Engineer: The target is an ArsR family transcriptional regulator from a Burkholderiaceae bacterium: MKLQCKHIPTRPILEFIGSFNGEWCFTFHNHERSVFNVIGDIPWNLALAKMRSLIRRGLVSGCGCGCRGDFVLTEKGKAYLNEAQ

The starting antibody Fv is: VH: EVQLQESGPSLVKPSQTLSLTCSVTGDSISLYYWSWIRKFPGNKLEYMGYINFLGLTIYHPSLKSRISITRDTSKNQYYLQLNSVTTEDTATYYCASRLPFVWGAGTTVTVSS VL: DIVLTQSPATLSVTPGDSVSLSCRASQSGGTSLHWYQQKSHESPRLLIKYASRSASGIPSRFSGSGSGTDFTLSINSVETEDFGMYFCQQKNGGEYTFGGGTKLEIK

Structure prediction before any mutation:
Amino acid sequence: MKLQCKHIPTRPILEFIGSFNGEWCFTFHNHERSVFNVIGDIPWNLALAKMRSLIRRGLVSGCGCGCRGDFVLTEKGKAYLNEAQ
Amino acid sequence: EVQLQESGPSLVKPSQTLSLTCSVTGDSISLYYWSWIRKFPGNKLEYMGYINFLGLTIYHPSLKSRISITRDTSKNQYYLQLNSVTTEDTATYYCASRLPFVWGAGTTVTVSS
Amino acid sequence: DIVLTQSPATLSVTPGDSVSLSCRASQSGGTSLHWYQQKSHESPRLLIKYASRSASGIPSRFSGSGSGTDFTLSINSVETEDFGMYFCQQKNGGEYTFGGGTKLEIK
């Protein structure tokens, strides 16, 4: 089966980003705030596609350009994490 | 809080297959990735591999011909199989979370005639 | 292959002493370096994540520093419960590497 970005779970990524209290998170490897610390070694293109989806949904603010990301939670992203507690 | 518990036989004969189960509570194995690690006599640790949220696996190169990590998401369990074991595979086997590792209790497996 | 070299292999101290444990990586992995404690007959426990951040519930006497290839775990005023093994662990790309460990023992 071909891996698609929709198969990547949303909540773990948002919890990870939120744990840094507004410090920027990234798509590049070997950094404590890299989203790869949560989702493992998946193709870079899919990780980026997932982050673009989170940005489109208004859950994450940042750049989907493929450079760094610079991701932080929006207020909507924080509200998402408070659901179904 | 995520908790991991290994189960399986404590004694396996050479040339047989070592099979272990990791039971996970407090989190779903349909999320993240989930690891197997072993500690040899003499306190040497070896990362064996993981299975991720899609069922895709990564293995240590030295084990790649003999290792299989699988899962059953309905039971929230994942499994280790190590084929054709020798006495060099005697170790304490841990299941662990994604990084940074939360470790299971560990299970000691002796490979002996 | 990446190698993590921990030194010293054994460190004998009296409770109340302050100590530093070294971990040197053969290749830089940024701050993707973690410290675990393993006491006799227990599984490893996370102490310090990403070189310098304390894990939840870890006493403040434990601290970590370093980046790149040179990392240090510091223990201010060692307590009797602190004796045991200490391991560093690096992720660099897809490679997961453990150090050989430092044994902290009572003098």

How does it sit?

Analyst: Every structure and outcome here is a computed prediction, not a measurement. Numbering runs sequentially along each chain. Heavy-chain Leu31, Tyr32, Phe53 and Leu54 cover a largely nonpolar target patch spanning Leu3 to Pro12. Heavy-chain Tyr50 and light-chain Lys91 hold target Asp41, while other light-chain residues meet target Asn30, Glu32 and Asn37.

Engineer: With that baseline, what about light-chain Gly29Tyr, Arg53Val and Asn92Leu?

Analyst: The arginine salt-bridges target Glu32; the glycine grazes target Asn30, which the asparagine hydrogen-bonds. The predicted loss is large. No reliable pose emerges, but removing those polar links may contribute.

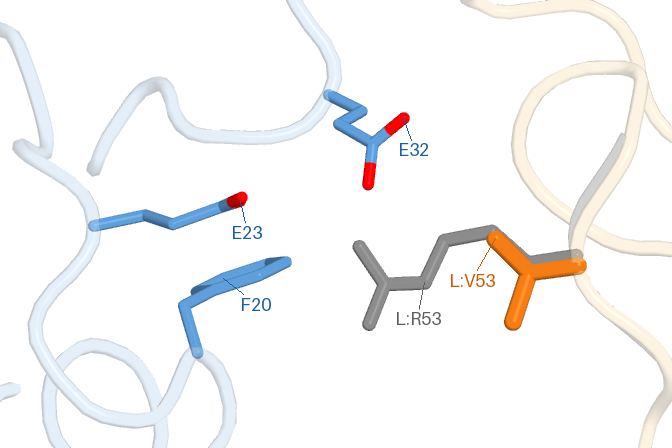
Light-chain Arg53Val, overlaid on the baseline pose near target Glu32, with the old side chain gray, the new orange and target residues blue. Throughout, dashed lines are the polar contacts of just the one model drawn; the discussion ignores those that don't recur across predictions.

Engineer: Heavy-chain Tyr32Glu, Phe53Leu and Leu54Val?

Analyst: The originals cover the nonpolar patch, and the tyrosine hydrogen-bonds target Glu15. This is a predicted loss. Placement is uncertain, though glutamate could repel that acid.

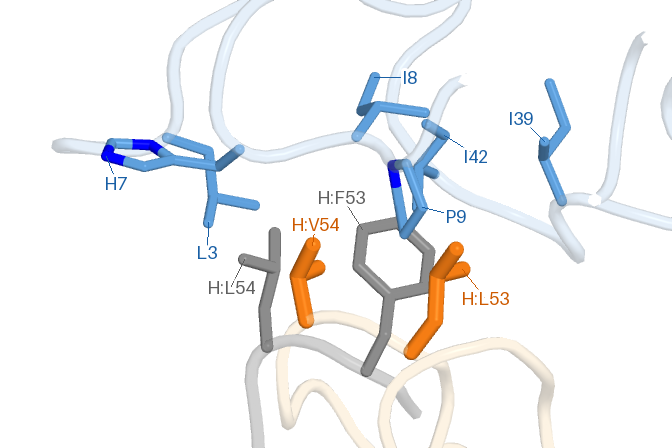
Heavy-chain Phe53Leu and Leu54Val near target Leu3, Ile8 and Pro9.

Engineer: Heavy-chain Tyr33Lys with light-chain Tyr50Arg and Asn92Ile?

Analyst: The old residues meet, respectively, target Gly40, Glu32 plus Asn37, and Asn30. A large loss is predicted. Without a dependable pose, lost aromatic packing is only a guess.

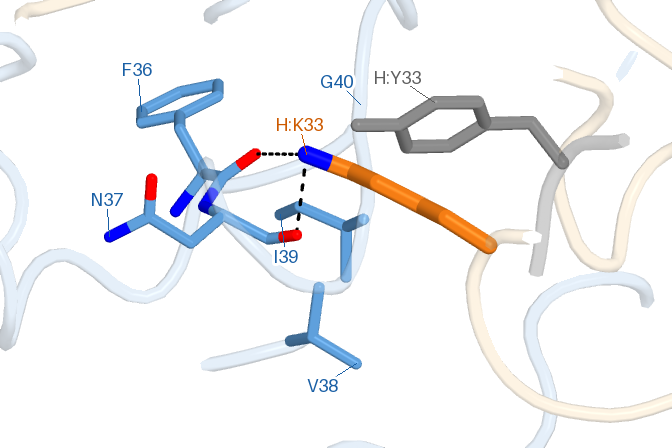
Heavy-chain Tyr33Lys near target Val38 and Gly40.

Engineer: Heavy-chain Tyr33Lys and Tyr50Asn with light-chain Lys91Arg?

Analyst: The first tyrosine rests on target Gly40; the other two residues hold target Asp41. The variant shows a large predicted loss. Its geometry is unresolved, despite arginine preserving the lysine's charge.

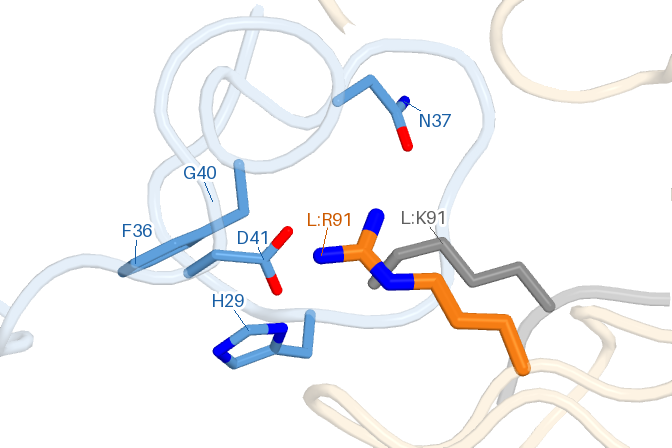
Light-chain Lys91Arg near target Asp41.

Engineer: Heavy-chain Leu54Glu and Arg98Leu with light-chain Gly30Ser?

Analyst: The leucine lies against target Leu3 and His7; the arginine skims target Asn37 and Val38, the glycine Asn30. The predicted loss is steep. The pose is unclear, but charge may suit the nonpolar patch poorly.

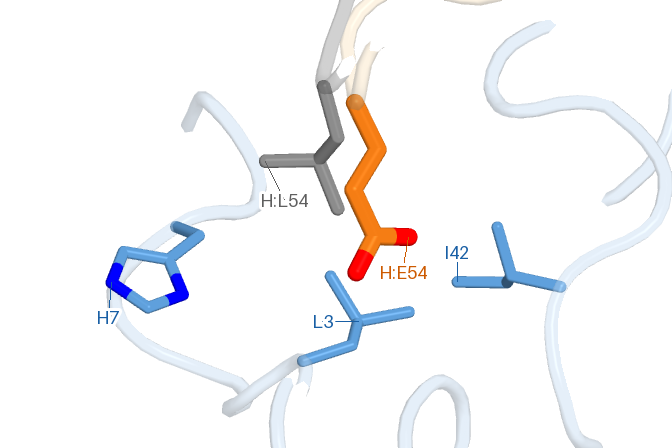
Heavy-chain Leu54Glu, overlaid on the baseline pose near target Leu3 and His7.

Engineer: Heavy-chain Tyr33Ile and Tyr50Ser with light-chain Tyr96Phe?

Analyst: These tyrosines respectively cover target Gly40, hydrogen-bond Asp41 and brush it. A large predicted loss follows. No pose is trustworthy; shorter side chains might miss that loop.

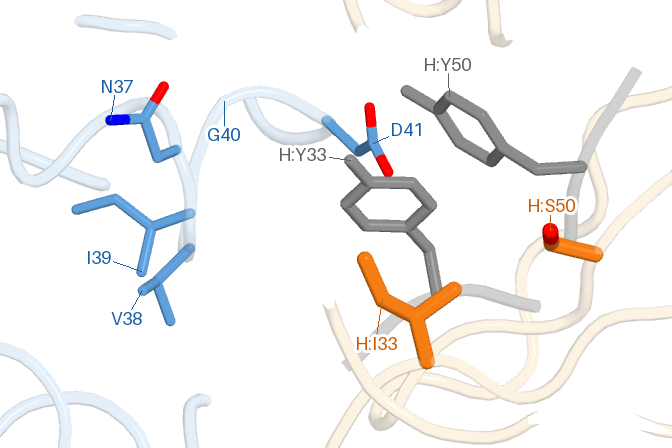
Heavy-chain Tyr33Ile and Tyr50Ser near target Gly40 and Asp41.

Engineer: Heavy-chain Leu54Asp and Arg98Ala with light-chain Tyr50His?

Analyst: The leucine meets target Leu3 and His7, the arginine grazes Asn37 and Val38, and the tyrosine covers Glu32 and Asn37. The prediction is a large loss. Reduced packing is plausible, though placement is unsettled.

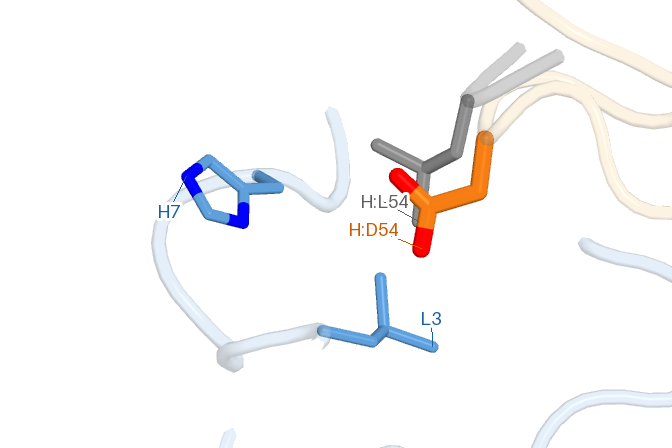
Heavy-chain Leu54Asp, overlaid on the baseline pose near target Leu3 and His7.

Engineer: Heavy-chain Phe53Leu with light-chain Tyr50His and Gly94Asp?

Analyst: The phenylalanine contacts target Ile8, Pro9 and Ile39, the tyrosine Glu32 and Asn37; the glycine skims Asp41. This brings a large predicted loss. The pose is unreliable, but aspartate could repel target Asp41.

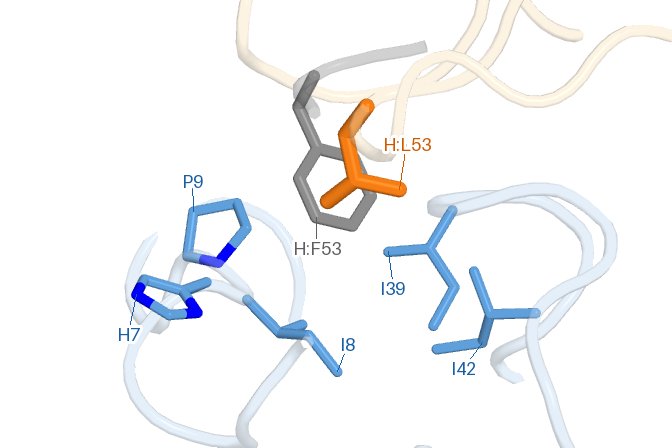
Heavy-chain Phe53Leu near target Ile8, Pro9 and Ile39.

Engineer: Heavy-chain Leu31Ser and Arg98Gly with light-chain Asn92Ser?

Analyst: The leucine covers target Pro9 and Pro12, the arginine brushes Asn37 and Val38, and the asparagine hydrogen-bonds Asn30. Again the predicted loss is large, with no dependable contacts to explain it.

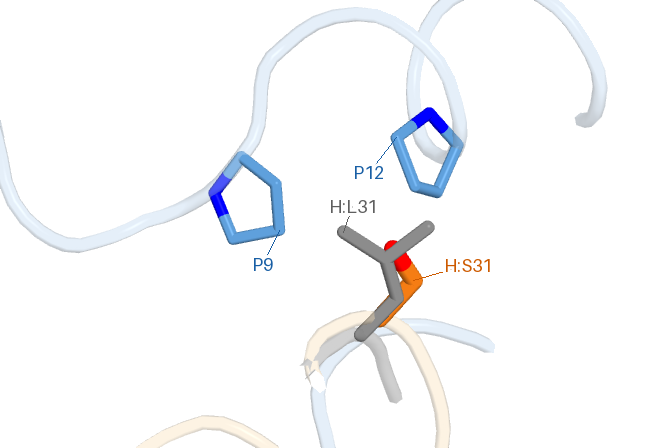
Heavy-chain Leu31Ser, overlaid on the baseline pose near target Pro9 and Pro12.

Engineer: Heavy-chain Leu31Met and Leu54Phe with light-chain Ser32Asn?

Analyst: One leucine covers those target prolines, the other Leu3 and His7; the serine has no steady partner. This is a predicted gain and becomes the baseline. Phenylalanine adds target Met1 and Lys2, methionine keeps Pro12, and asparagine hydrogen-bonds Asn37. Light-chain Arg53 also pairs with target Glu23. Broader packing and new polar links may share the credit.

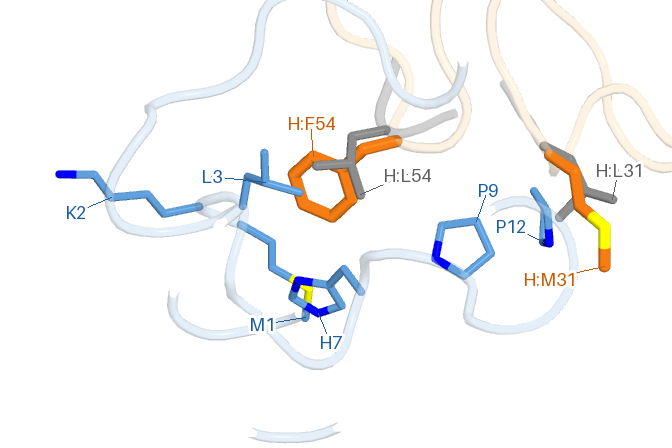
Heavy-chain Leu54Phe and Leu31Met near target Met1, Leu3 and Pro12.

Engineer: Heavy-chain Phe54Leu with light-chain Asn32Pro and Asn92Ser?

Analyst: The ring covers target Met1 through Leu3 and His7; the asparagines hydrogen-bond target Asn37 and Asn30. A large loss is predicted. Leucine keeps only target Leu3 and His7, and although proline meets Asn30, both hydrogen bonds disappear. Either deficit could matter.

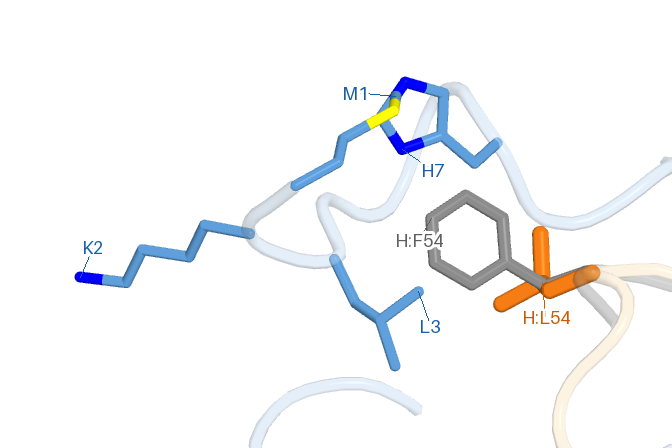
Heavy-chain Phe54Leu near target Met1, Lys2, Leu3 and His7.

Engineer: Heavy-chain Arg98Met with light-chain Tyr50Asn and Gly94His?

Analyst: The arginine now rests on target Val38, the tyrosine on Glu32 and Asn37; the glycine grazes Asp41. The result is a predicted loss. Histidine settles against target Asp41, but methionine lacks a steady partner and asparagine keeps only Glu32, perhaps outweighing the added contacts.

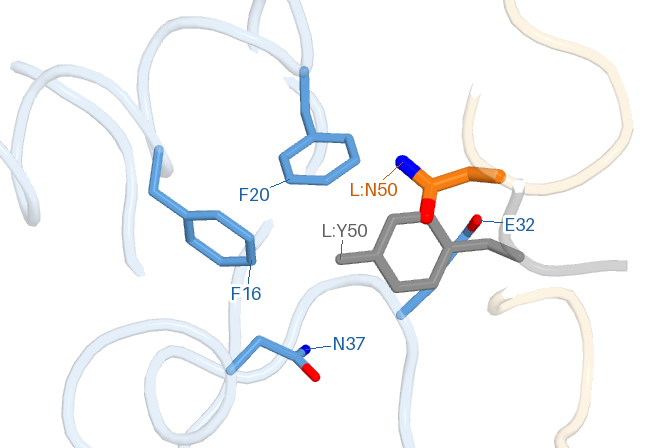
Light-chain Tyr50Asn near target Glu32 and Asn37.

Engineer: Heavy-chain Phe54Leu with light-chain Asn32Ser and Asn92Tyr?

Analyst: The ring covers the target's N-terminus; the asparagines hydrogen-bond target Asn37 and Asn30. The predicted loss is large. Serine touches target Asn30, but coverage shrinks and both bonds vanish again, so these possible causes remain entangled.

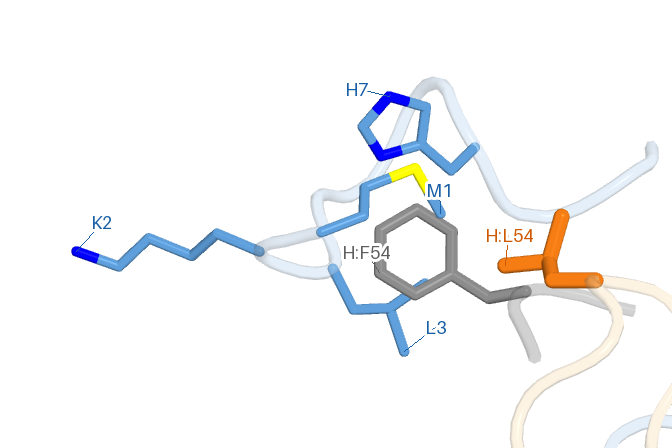
Heavy-chain Phe54Leu beside target Met1 through Leu3 and His7.

Engineer: Heavy-chain Tyr33Ser with light-chain Lys91His and Gly93His?

Analyst: The tyrosine covers target Val38 and Gly40, the lysine salt-bridges Asp41, and the glycine's backbone hydrogen-bonds Asn30. This gives a large predicted loss. Light-chain His93 reaches target His29, probably too little to replace the vanished ring packing and salt bridge.

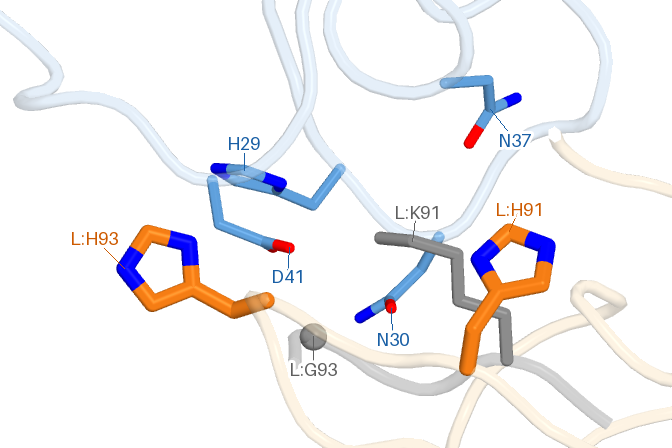
Light-chain Gly93His and Lys91His near target His29, Asn37 and Asp41.

Engineer: Heavy-chain Leu56Arg, Leu99Thr and Pro100Lys?

Analyst: The first leucine contacts target Leu3, the second skims Asn37, and the proline has no steady partner. A predicted gain makes this the baseline. Lysine salt-bridges target Glu15 and threonine meets Val38, while arginine only brushes Met1 and Leu3. The new charge pair plausibly helps, though no variant isolates it.

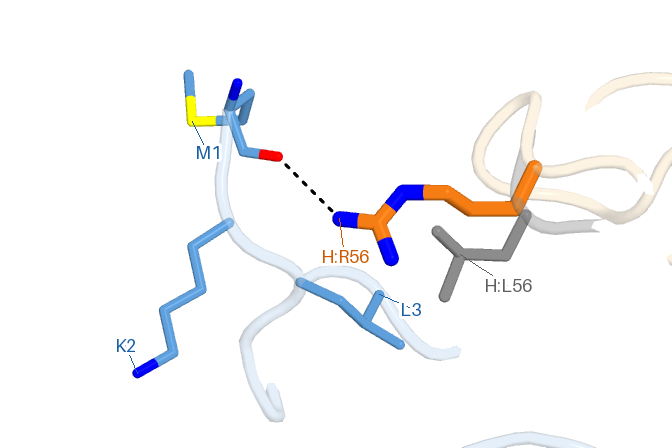
Heavy-chain Leu56Arg near target Met1 and Leu3.

Engineer: Heavy-chain Tyr50Arg with light-chain Thr31Tyr and Lys91Asn?

Analyst: The original tyrosine and lysine hold target Asp41; the threonine grazes target Asn30 through Glu32. The prediction is a large loss. The new arginine salt-bridges target Asp41, but the bridges from light-chain position 91 and heavy-chain Arg98 and Lys100 disappear, apparently a poor trade.

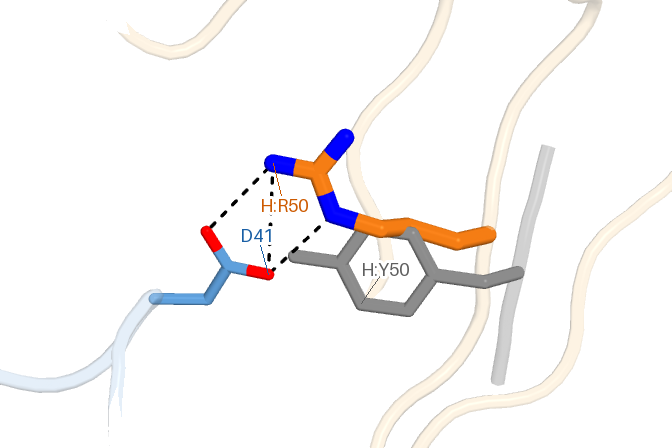
Heavy-chain Tyr50Arg near target Asp41.

Engineer: Heavy-chain Tyr32Trp, Phe53Ile and Arg56Pro?

Analyst: The tyrosine meets target Pro12 and Glu15, the phenylalanine His7 through Pro9 and Ile42; the arginine skims Met1 and Leu3. A large predicted loss results. Placement is uncertain, but the altered shapes may fit poorly.

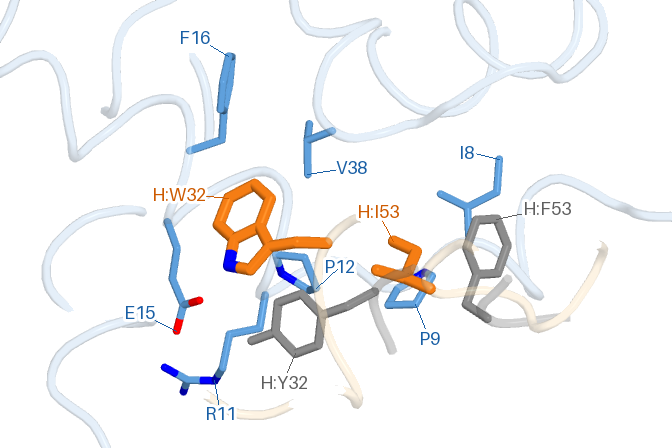
Heavy-chain Tyr32Trp and Phe53Ile near target Pro9, Pro12 and Glu15.

Engineer: Which design is best overall?

Analyst: The one carrying heavy-chain Leu31Met, Leu54Phe, Leu56Arg, Leu99Thr and Pro100Lys with light-chain Ser32Asn, a large predicted gain over the start: VH: EVQLQESGPSLVKPSQTLSLTCSVTGDSISMYYWSWIRKFPGNKLEYMGYINFFGRTIYHPSLKSRISITRDTSKNQYYLQLNSVTTEDTATYYCASRTKFVWGAGTTVTVSS VL: DIVLTQSPATLSVTPGDSVSLSCRASQSGGTNLHWYQQKSHESPRLLIKYASRSASGIPSRFSGSGSGTDFTLSINSVETEDFGMYFCQQKNGGEYTFGGGTKLEIK

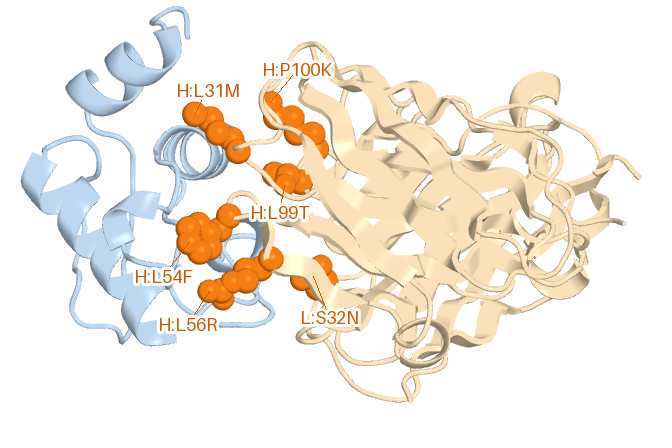
The final complex, target pale blue and binder pale orange, with changed side chains as orange spheres.

Engineer: What does this target want from a binder?

Analyst: The predictions favor broad nonpolar cover from target Met1 to Pro12, supplied by heavy-chain Met31, Phe53 and Phe54. They also favor tyrosine rings at heavy-chain 33, against target Ile39 and Gly40, and light-chain 50, against target Glu32 and Asn37.

The target's acids appear to want positive charges and hydrogen-bond donors. Target Asp41 takes heavy-chain Tyr50 and Arg98 plus light-chain Lys91 and Tyr96. Target Glu15 takes heavy-chain Tyr32 and Lys100, while target Glu23 and Glu32 share light-chain Arg53.

Because swaps come in groups, these preferences are inferences. Still, the predictions argue against shrinking the interface aromatics, placing acids against the nonpolar patch or the target's acids, and giving up the lysine bridge to target Asp41.